The binder in this example, an antibody Fv, covers a largely helical surface of the bacterial plasmid stabilization protein ParE. The patch mixes aromatic side chains with charged ones and extends onto neighbouring strands and loops. Every effect on binding described here comes from calculation rather than experiment, as does every structure.

Target: MTAYGLSLAAEDDLRGIWRYTYDTWGAEQADKYFDQIEACCDAVGAGRARYKSFSALPDGVQIHRCERHYIVWLVGERPIIIAILHERMDFVQRLKDRF

Starting Fv: VH: QVQLVQSGAEVKKPGSSVKVSCKASGGIFFGDVFSWVRQAPGQGLEWMGWIGIMFGMPNYAQKFQGRVIITADESSNTAYMELNSLKSEDTAVYYCAKVAIYDYSSSYDDSSRALDIWGQGTMVTVSS VL: DIVLTQTPLSLPVSLGDQASISCRSSQSLLHSDGNTYLHWYLQKPGQSPKLLIYKVSNRFSGVPDRFSGSGSGTDFTLKISRVEAEDLGVYFCSQIDESRKYTFGAGTKLELK

Co-folded model of the target and the binder:
């Protein structure tokens, strides 16, 4: 069992990131970046990720910067990653239907 | 809708360099891919390279490898193409264009990889 | 590199004529992902190129239905069912290969007789 869960919305985010990276630079770069994001997700699950909380987000939501993206999760015994968003995205807009 | 506005015409001497800018507006920029294409007077289109903004990583045409540098500045939403060691054969109109790549904020199935939005072009004249 | 050969290089027409432009590639454009990234552009006098047709046969937004694209493998065709004055200019085919590198055909000039 992984140390973290991944919501359907977060899986869609990962698929989109992989597809964008694949279409732009090809499979090698897409796989490399996916591995980097997966390592960050593992760190979140293990409690090793540096994190922040924001007042604009509900209690129990934390974020961590992973390369060009933020990993967003619900805190708990087993964290649930609910989004993986580019650092320049509007988080309020992108998260409004994920809680 | 995305619009691309390029820097003005330039006259250069052989051996020098030129750096053309392409400012994007109306899009998300960070998930965009921009291509550079040139057209010598009376000639066809010649692809030079592109840059994917997310990682700032370019892909160059073989012919221009080593002479062209394509970069981007996310703070100003601007892509750049620099061509070094200019020769008279480099006299051309230089276009930037947006590549139609899935940007994971749009519908699932639409990376045509075509050049769907073009800048107005920048004339670069190389003469002694 | 993939070479695209357009024929004819010049196509004189009268308004109302049907026009047909060929683009032939030096190798199959069928990608490993099942797509064919063959596109058509129109460059009107004094303007930047504009996308007409993407992935062989798909009309880009705002392109009239008198434009149609077809073909597969190495042979592709752009047809204009009834030429109008606004259609005059130079037509380019293009492709993007598995290494994400573009090439263009030399262009076909559609002009009045």

Residues are numbered sequentially along each chain, not by an antibody convention. H: and L: mark the binder's heavy and light chains, and residues without a prefix belong to ParE.

At the start, H:F30 rests on H86, R88 and M89. In CDR-H2, H:M54 lies against Y20, R68, H69 and H86, while H:F55 and H:M57 cover W25. From CDR-H3, H:Y104 reaches G16, I17, Y20 and M89, and H:R113 forms a salt bridge with D23. The light chain contributes L:R100, beside T24 and W25. Each mutant is compared with the parent, the best design so far, and its mutations are kept only if it ranks better.

## Mutant 1

The combination H:G31S, H:F55L, H:M57K and H:D110K is predicted to strengthen binding, and becomes the parent. Leucine at H:55 keeps the phenylalanine's contacts with W25 and Y33 but trades R68 for Q29. H:K57 suits a partly polar site: it still lies along W25 and now hydrogen-bonds to Q29, although it nears the like-charged K32. H:S31 packs against Y20, which glycine only grazed, and H:K110 makes no lasting contact. No single mutation can be credited.

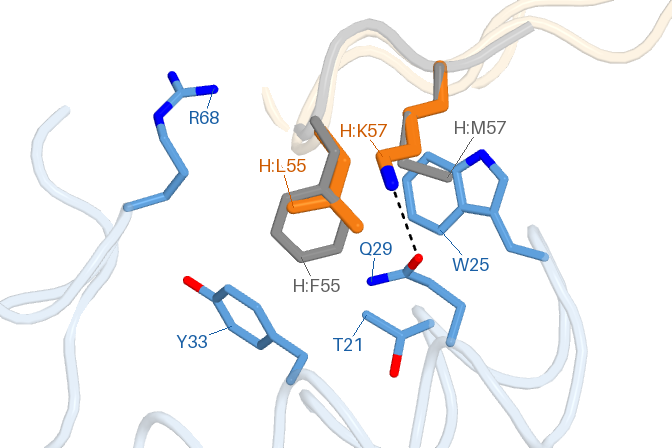
H:F55L and H:M57K near W25, Q29 and Y33, with old side chains gray, new ones orange and target residues blue. Each close-up shows one of several predicted models, with close polar atoms joined by dashes; the text follows the consensus of the predictions, so the two can differ.

## Mutant 2

With H:F30Y and H:G56D, the design ranks far better, and both mutations are carried forward. Tyrosine preserves the ring's packing on H86, R88 and M89, and its hydroxyl can reach R94 for a hydrogen bond. H:D56 places a negative charge near R68, though it only brushes it. New backbone hydrogen bonds join H:I28 to R88, H:S31 to Y20 and H:M54 to H86, so the gain may be spread across both loops.

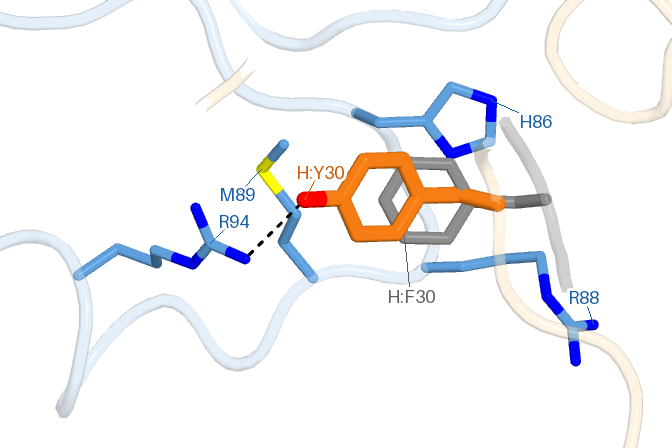
H:F30Y beside H86, R88, M89 and R94.

## Mutant 3

Pairing H:Y30R with H:L55V is expected to hurt greatly. No reliable complex is predicted, so only the parent's contacts offer clues. Arginine would replace a ring with a positive charge near R88 and R94, and the shorter valine may not span W25, Q29 and Y33.

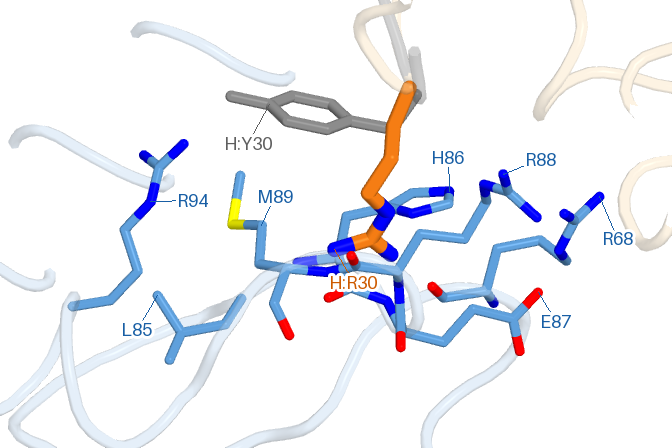
H:Y30R, laid onto the parent's pose, near H86, R88, M89 and R94.

## Mutant 4

A mutant carrying H:W50F, H:Y102F, H:Y104R and L:R100H ranks worse. H:F50 still touches T24, and L:H100 retains the arginine's packing while hydrogen-bonding to the backbone of Y22 and D23. The main losses are in CDR-H3. Without its hydroxyl, H:F102 gives up hydrogen bonds to D23 and the Y20 backbone, and H:R104 leaves the site that tyrosine filled. Either could contribute.

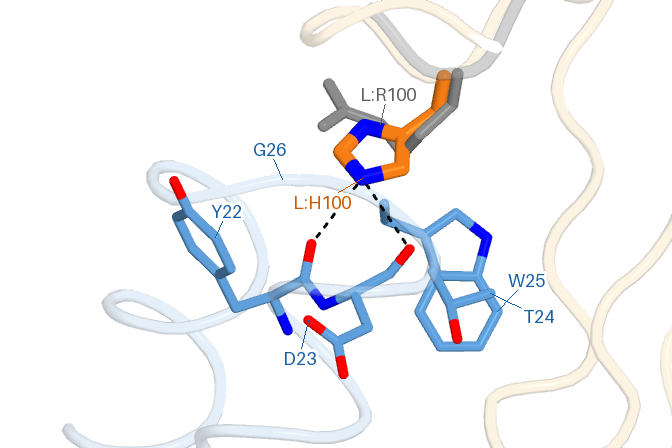
L:R100H alongside the target segment from Y22 to G26.

## Mutant 5

Predicted binding weakens sharply with H:D32L and H:V99I. Neither H:V99 nor its replacement holds a contact with the target. Around H:32 the contacts rearrange: the backbones of H:L32 and H:I53 bond to Y20, H:S31 lets go of it, and H:I28 loses R88. This exchange does not clearly explain so large a drop.

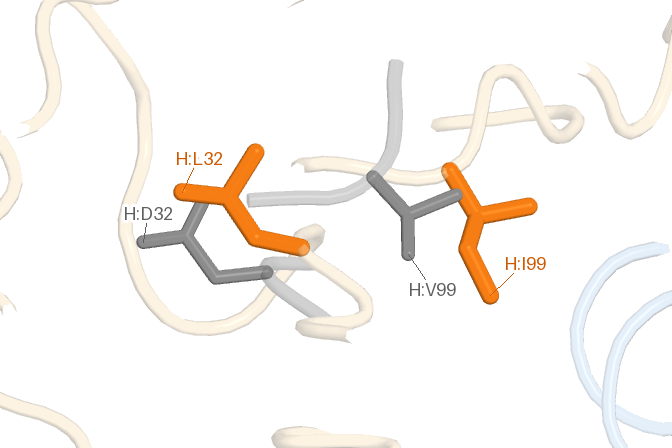
H:D32L and H:V99I, with no target residue close enough to draw.

## Mutant 6

H:Y30F, H:S31G, H:L55F and H:I101L together rank far worse, and the binder has no dependable placement. The first three restore starting residues, removing the hydroxyl that reached R94, the serine against Y20 and the leucine over W25. The fourth reshapes another side chain that touched Y20. Their effects cannot be separated.

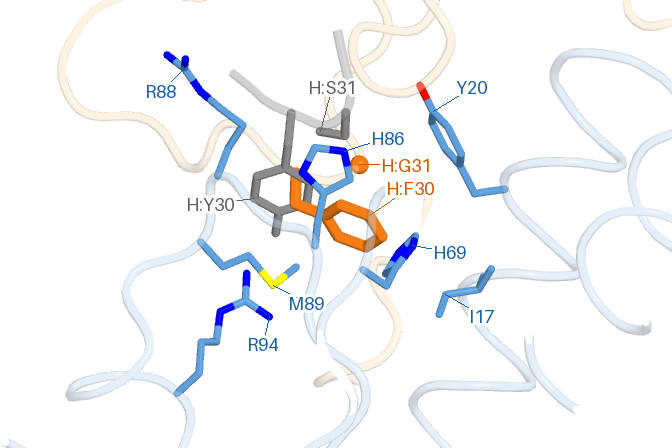
H:Y30F and H:S31G near Y20, H86, R88, M89 and R94.

## Mutant 7

The pair H:D32E and H:S105D is expected to hurt. H:D105 turns a hydrogen bond with R94 into a salt bridge, an apparently good match of charges. Meanwhile, H:E32 accompanies the same rearrangement around Y20 and R88 seen in mutant 5. A new salt bridge does not guarantee a better interface overall.

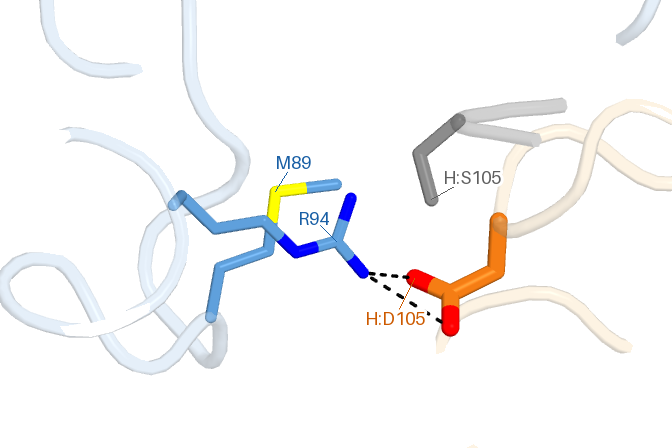
H:S105D beside M89 and R94.

## Mutant 8

Introducing H:Y30F, H:M54R, H:L55F and H:Y108R is predicted to weaken binding greatly. The binder shifts: H:R54 meets W18 and the target's D31, H:F55 moves to F34, and H:F30 and H:R108 lose their positions' contacts. In the parent, methionine nestles among Y20, T21, W25, H69 and H86, a largely aromatic site that probably accommodates a charge poorly.

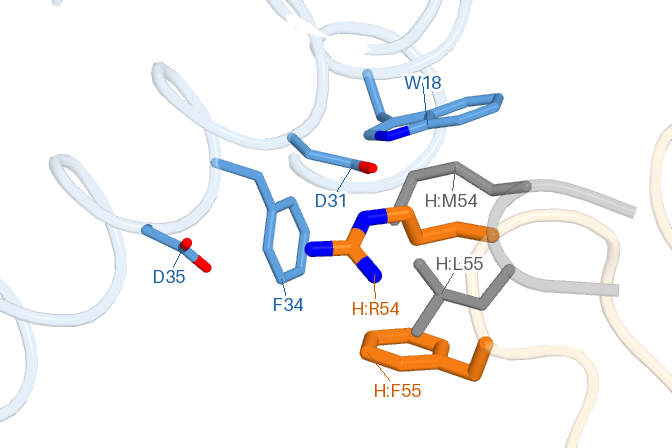
H:M54R and H:L55F near the target's W18, D31 and F34, with the parent laid onto the new pose.

## Mutant 9

The set H:Y30F, H:S31D, H:L55F and L:I96L ranks far below the parent. H:F30 keeps its packing but cannot hydrogen-bond to R94, and H:D31 stays against Y20 without the backbone bond. H:F55 exchanges Q29 for T21 and R68, while the framework residue H:E74 loses its salt bridge to R68. L:96 makes no steady contact either way. Lost polar interactions may account for the decline.

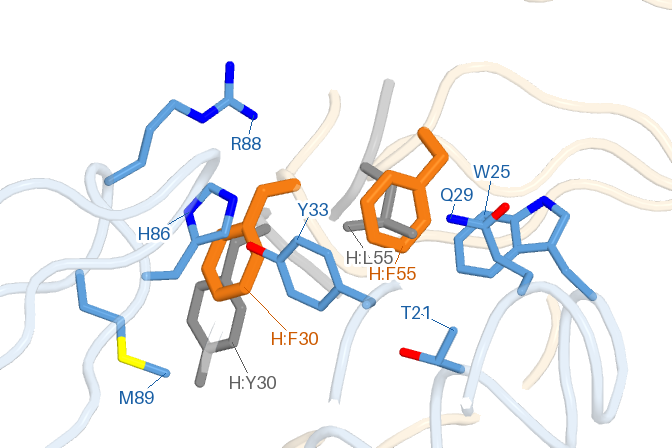
H:L55F and H:Y30F with W25, Q29, Y33, H86, R88 and M89.

## Mutant 10

Combining H:D32T with H:D103G gives a design that ranks worse. H:103 is peripheral, skimming R94 as aspartate and G16, I17 and Y20 as glycine. Threonine at H:32 comes with the same rearrangement as leucine and glutamate. Aspartate may help shape CDR-H1, but none of these replacements is tested alone.

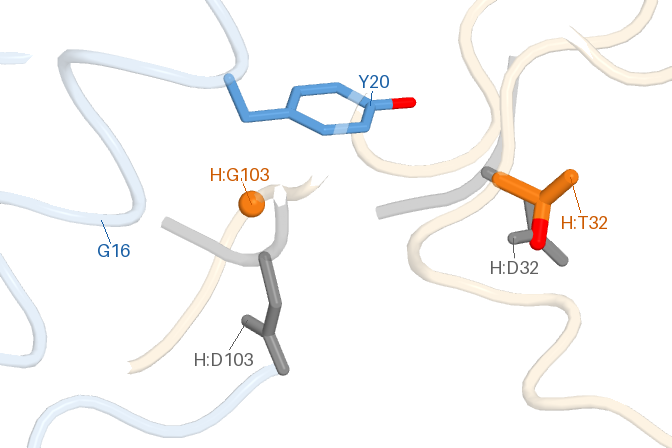
H:D103G and H:D32T near G16 and Y20, with the parent laid onto the new pose.

## Mutant 11

A large loss of predicted binding follows H:M54I, H:Y104M and H:R113H, and no convincing complex emerges. Branched isoleucine may fit poorly where flexible methionine lay between rings. H:M104 cannot make tyrosine's hydrogen bond to H69, and histidine, shorter and mostly neutral, is an unlikely substitute for arginine's salt bridge to D23.

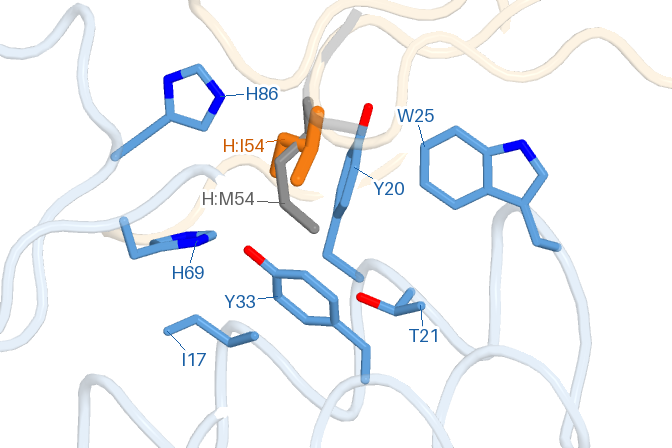
H:M54I among Y20, T21, W25, H69 and H86.

## Mutant 12

H:S31N, H:Y104K and L:H31D are expected to help, and this mutant becomes the parent. The pose shifts. L:D31 hydrogen-bonds to Y22, where histidine had no steady partner, and H:N31 stays against Y20. H:K104 abandons the tyrosine's contacts, and H:Y30 loses R88 and R94, so these interactions appear dispensable in this pose. H:D32, H:V33 and H:I53 engage Y20 much as in mutants 5, 7 and 10, suggesting that this arrangement is not harmful in itself.

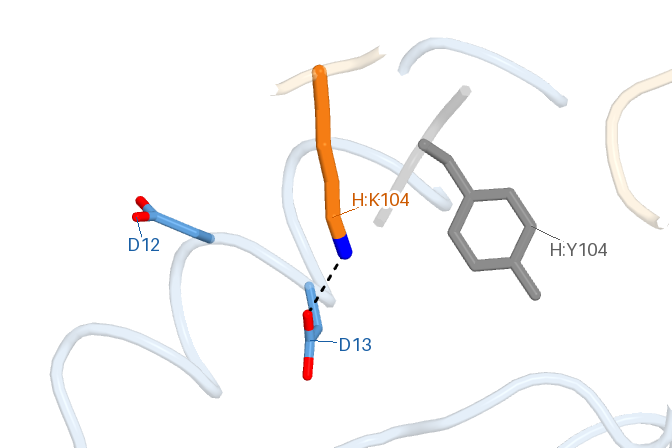
H:Y104K with the target's D12 and D13, the parent laid onto the new pose.

## Mutant 13

With H:D32E, H:G52S and H:R113K, the ranking falls steeply. H:E32 retains the backbone bond to Y20, and H:S52 adds a hydrogen bond to that residue. However, H:K113 touches D23 without forming arginine's salt bridge, so keeping the charge does not keep the interaction. H:W50 also loses its bond to the T24 backbone, perhaps because serine takes up space that glycine left free.

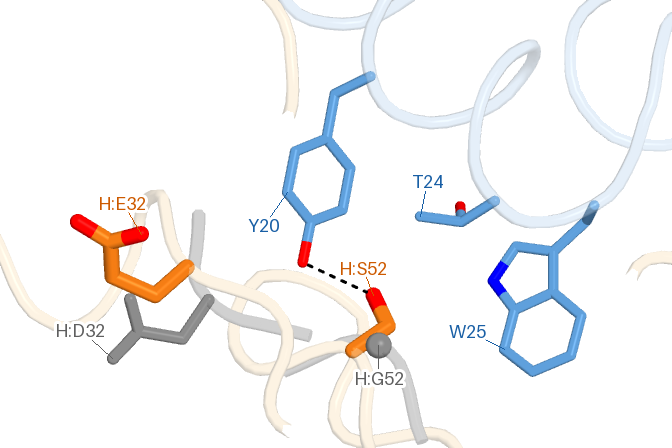
H:G52S and H:D32E near Y20, T24 and W25.

## Mutant 14

The mutations H:L55G, H:K57H and L:R100T are expected to hurt badly, and leave the pose uncertain. All three parent residues lie against W25. Glycine removes the leucine side chain entirely, and histidine and threonine have less reach than lysine and arginine. The tryptophan probably loses much of its cover.

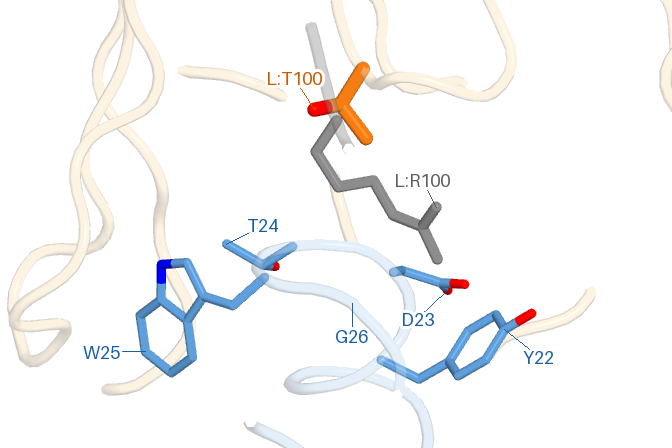
L:R100T beside Y22, D23, T24, W25 and G26.

## Mutant 15

Two tyrosines, H:G52Y and L:R100Y, make the design rank far worse, with no trustworthy pose. H:G52 sits just off Y20, T24 and W25, where a large ring would probably clash. A rigid ring at L:100 may also fail to reproduce arginine's hydrogen bonds to the backbone of Y22 and D23.

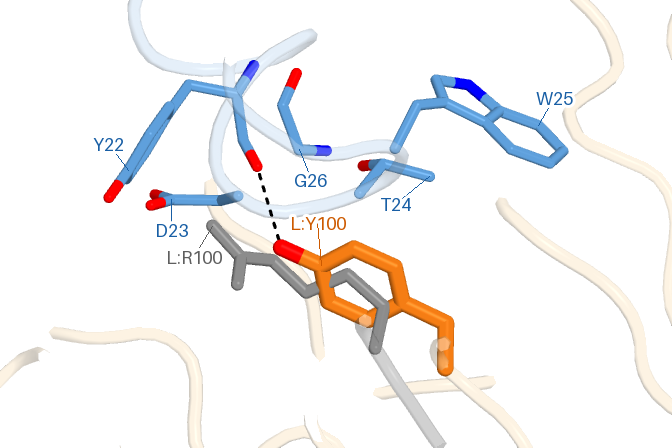
L:R100Y next to the stretch from Y22 to G26.

## Mutant 16

H:G52A, H:M54Y, H:L55R and L:E98D are predicted to weaken binding severely. No position for the binder is well supported. L:E98 only skirts Y22 and G26, so suspicion falls on CDR-H2, where added bulk at H:52 and H:54 could crowd Y20, and H:R55 brings a charge against W25 and Y33.

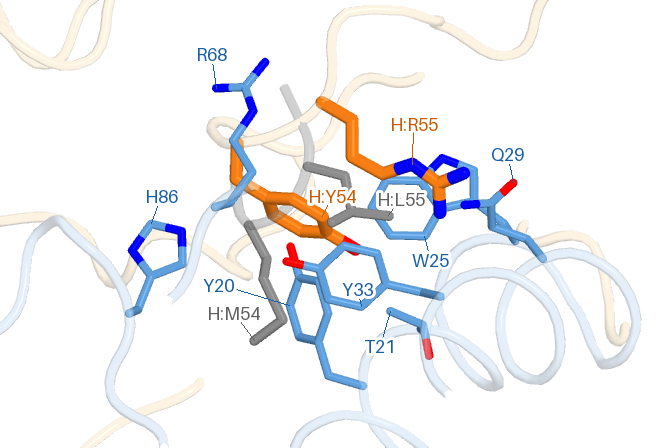
H:M54Y and H:L55R, laid onto the parent's pose, near Y20, W25, Y33 and H86.

## Mutant 17

The combination H:N59K, H:S111T and H:R113A ranks far worse and yields no credible complex. Alanine cannot form the salt bridge to D23, and threonine adds a methyl group where H:S111 fits against that same aspartate. H:N59 has only marginal contact with T24 and W25. A weakened hold on D23 is a plausible cause.

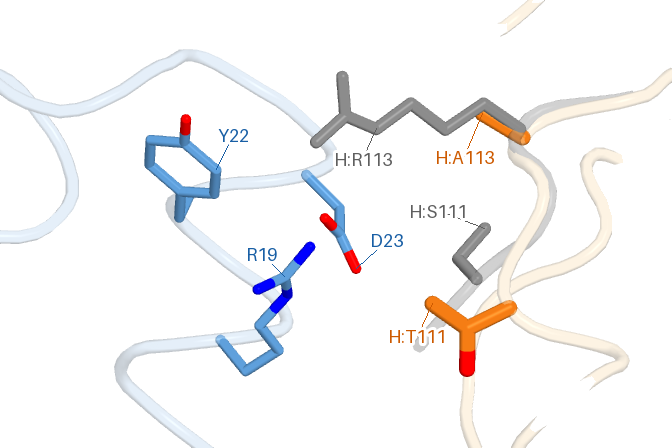
H:R113A and H:S111T, laid onto the parent's pose, near R19, Y22 and D23.

## Mutant 18

Restoring starting residues through H:Y30F, H:L55F and H:K104Y is expected to hurt substantially. H:F30 packs as tyrosine did, H:Y104 returns to G16, I17 and M89, and H:F55 gains Y20 and R68 while losing Q29. Elsewhere, H:D32 and H:I53 lose their backbone bonds to Y20, and H:W50 loses its bond to T24. The added packing apparently fails to compensate.

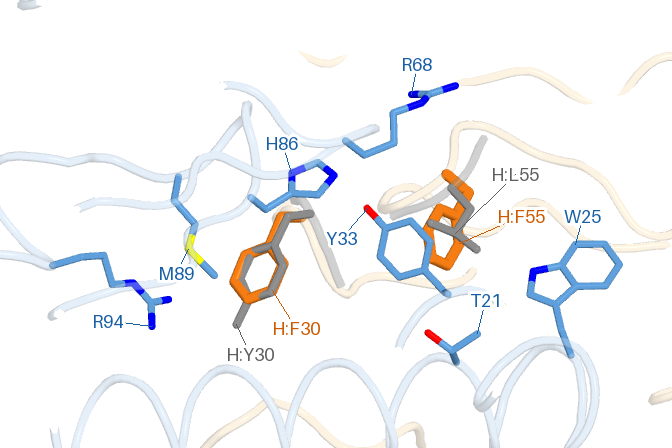
H:L55F and H:Y30F with T21, W25, Y33, R68, H86 and M89.

## What the ParE surface favors

Mutant 12 is the best design overall and ranks far better than the start, with a confidently predicted interface. It carries H:F30Y, H:G31N, H:F55L, H:G56D, H:M57K, H:Y104K, H:D110K and L:H31D.

Final Fv: VH: QVQLVQSGAEVKKPGSSVKVSCKASGGIFYNDVFSWVRQAPGQGLEWMGWIGIMLDKPNYAQKFQGRVIITADESSNTAYMELNSLKSEDTAVYYCAKVAIYDKSSSYDKSSRALDIWGQGTMVTVSS VL: DIVLTQTPLSLPVSLGDQASISCRSSQSLLDSDGNTYLHWYLQKPGQSPKLLIYKVSNRFSGVPDRFSGSGSGTDFTLKISRVEAEDLGVYFCSQIDESRKYTFGAGTKLELK

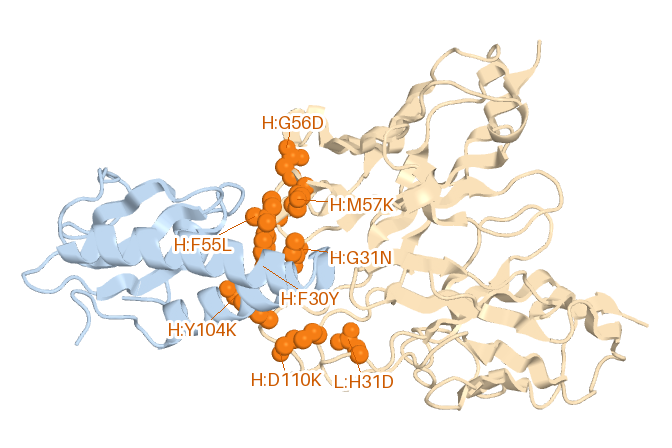
The final complex, with the target pale blue, the binder pale orange and side chains that differ from the start as orange spheres.

The predictions favor close packing around Y20 and W25, bordered by polar partners. CDR-H1 and CDR-H2 hold Y20 through packing and backbone hydrogen bonds. They suit a glycine at H:52, a flexible nonpolar methionine at H:54 and a leucine at H:55, with tyrosine at H:30 against H86 and M89. The long side chains of H:K57 and L:R100 flank W25, and H:W50 covers T24.

Around this core, the favored design matches charges: H:R113 with D23, H:D56 with R68, H:E74 with R88 and L:D33 with R19. L:D31 adds a hydrogen bond to Y22, while H:104 need not touch the target.

The predictions disfavor enlarging H:G52, placing arginine at H:30, H:54 or H:55, replacing H:D32 or H:R113, and returning H:30 and H:55 to phenylalanine together. Because every mutant combines mutations, these preferences are inferences from patterns, and each remains to be tested alone.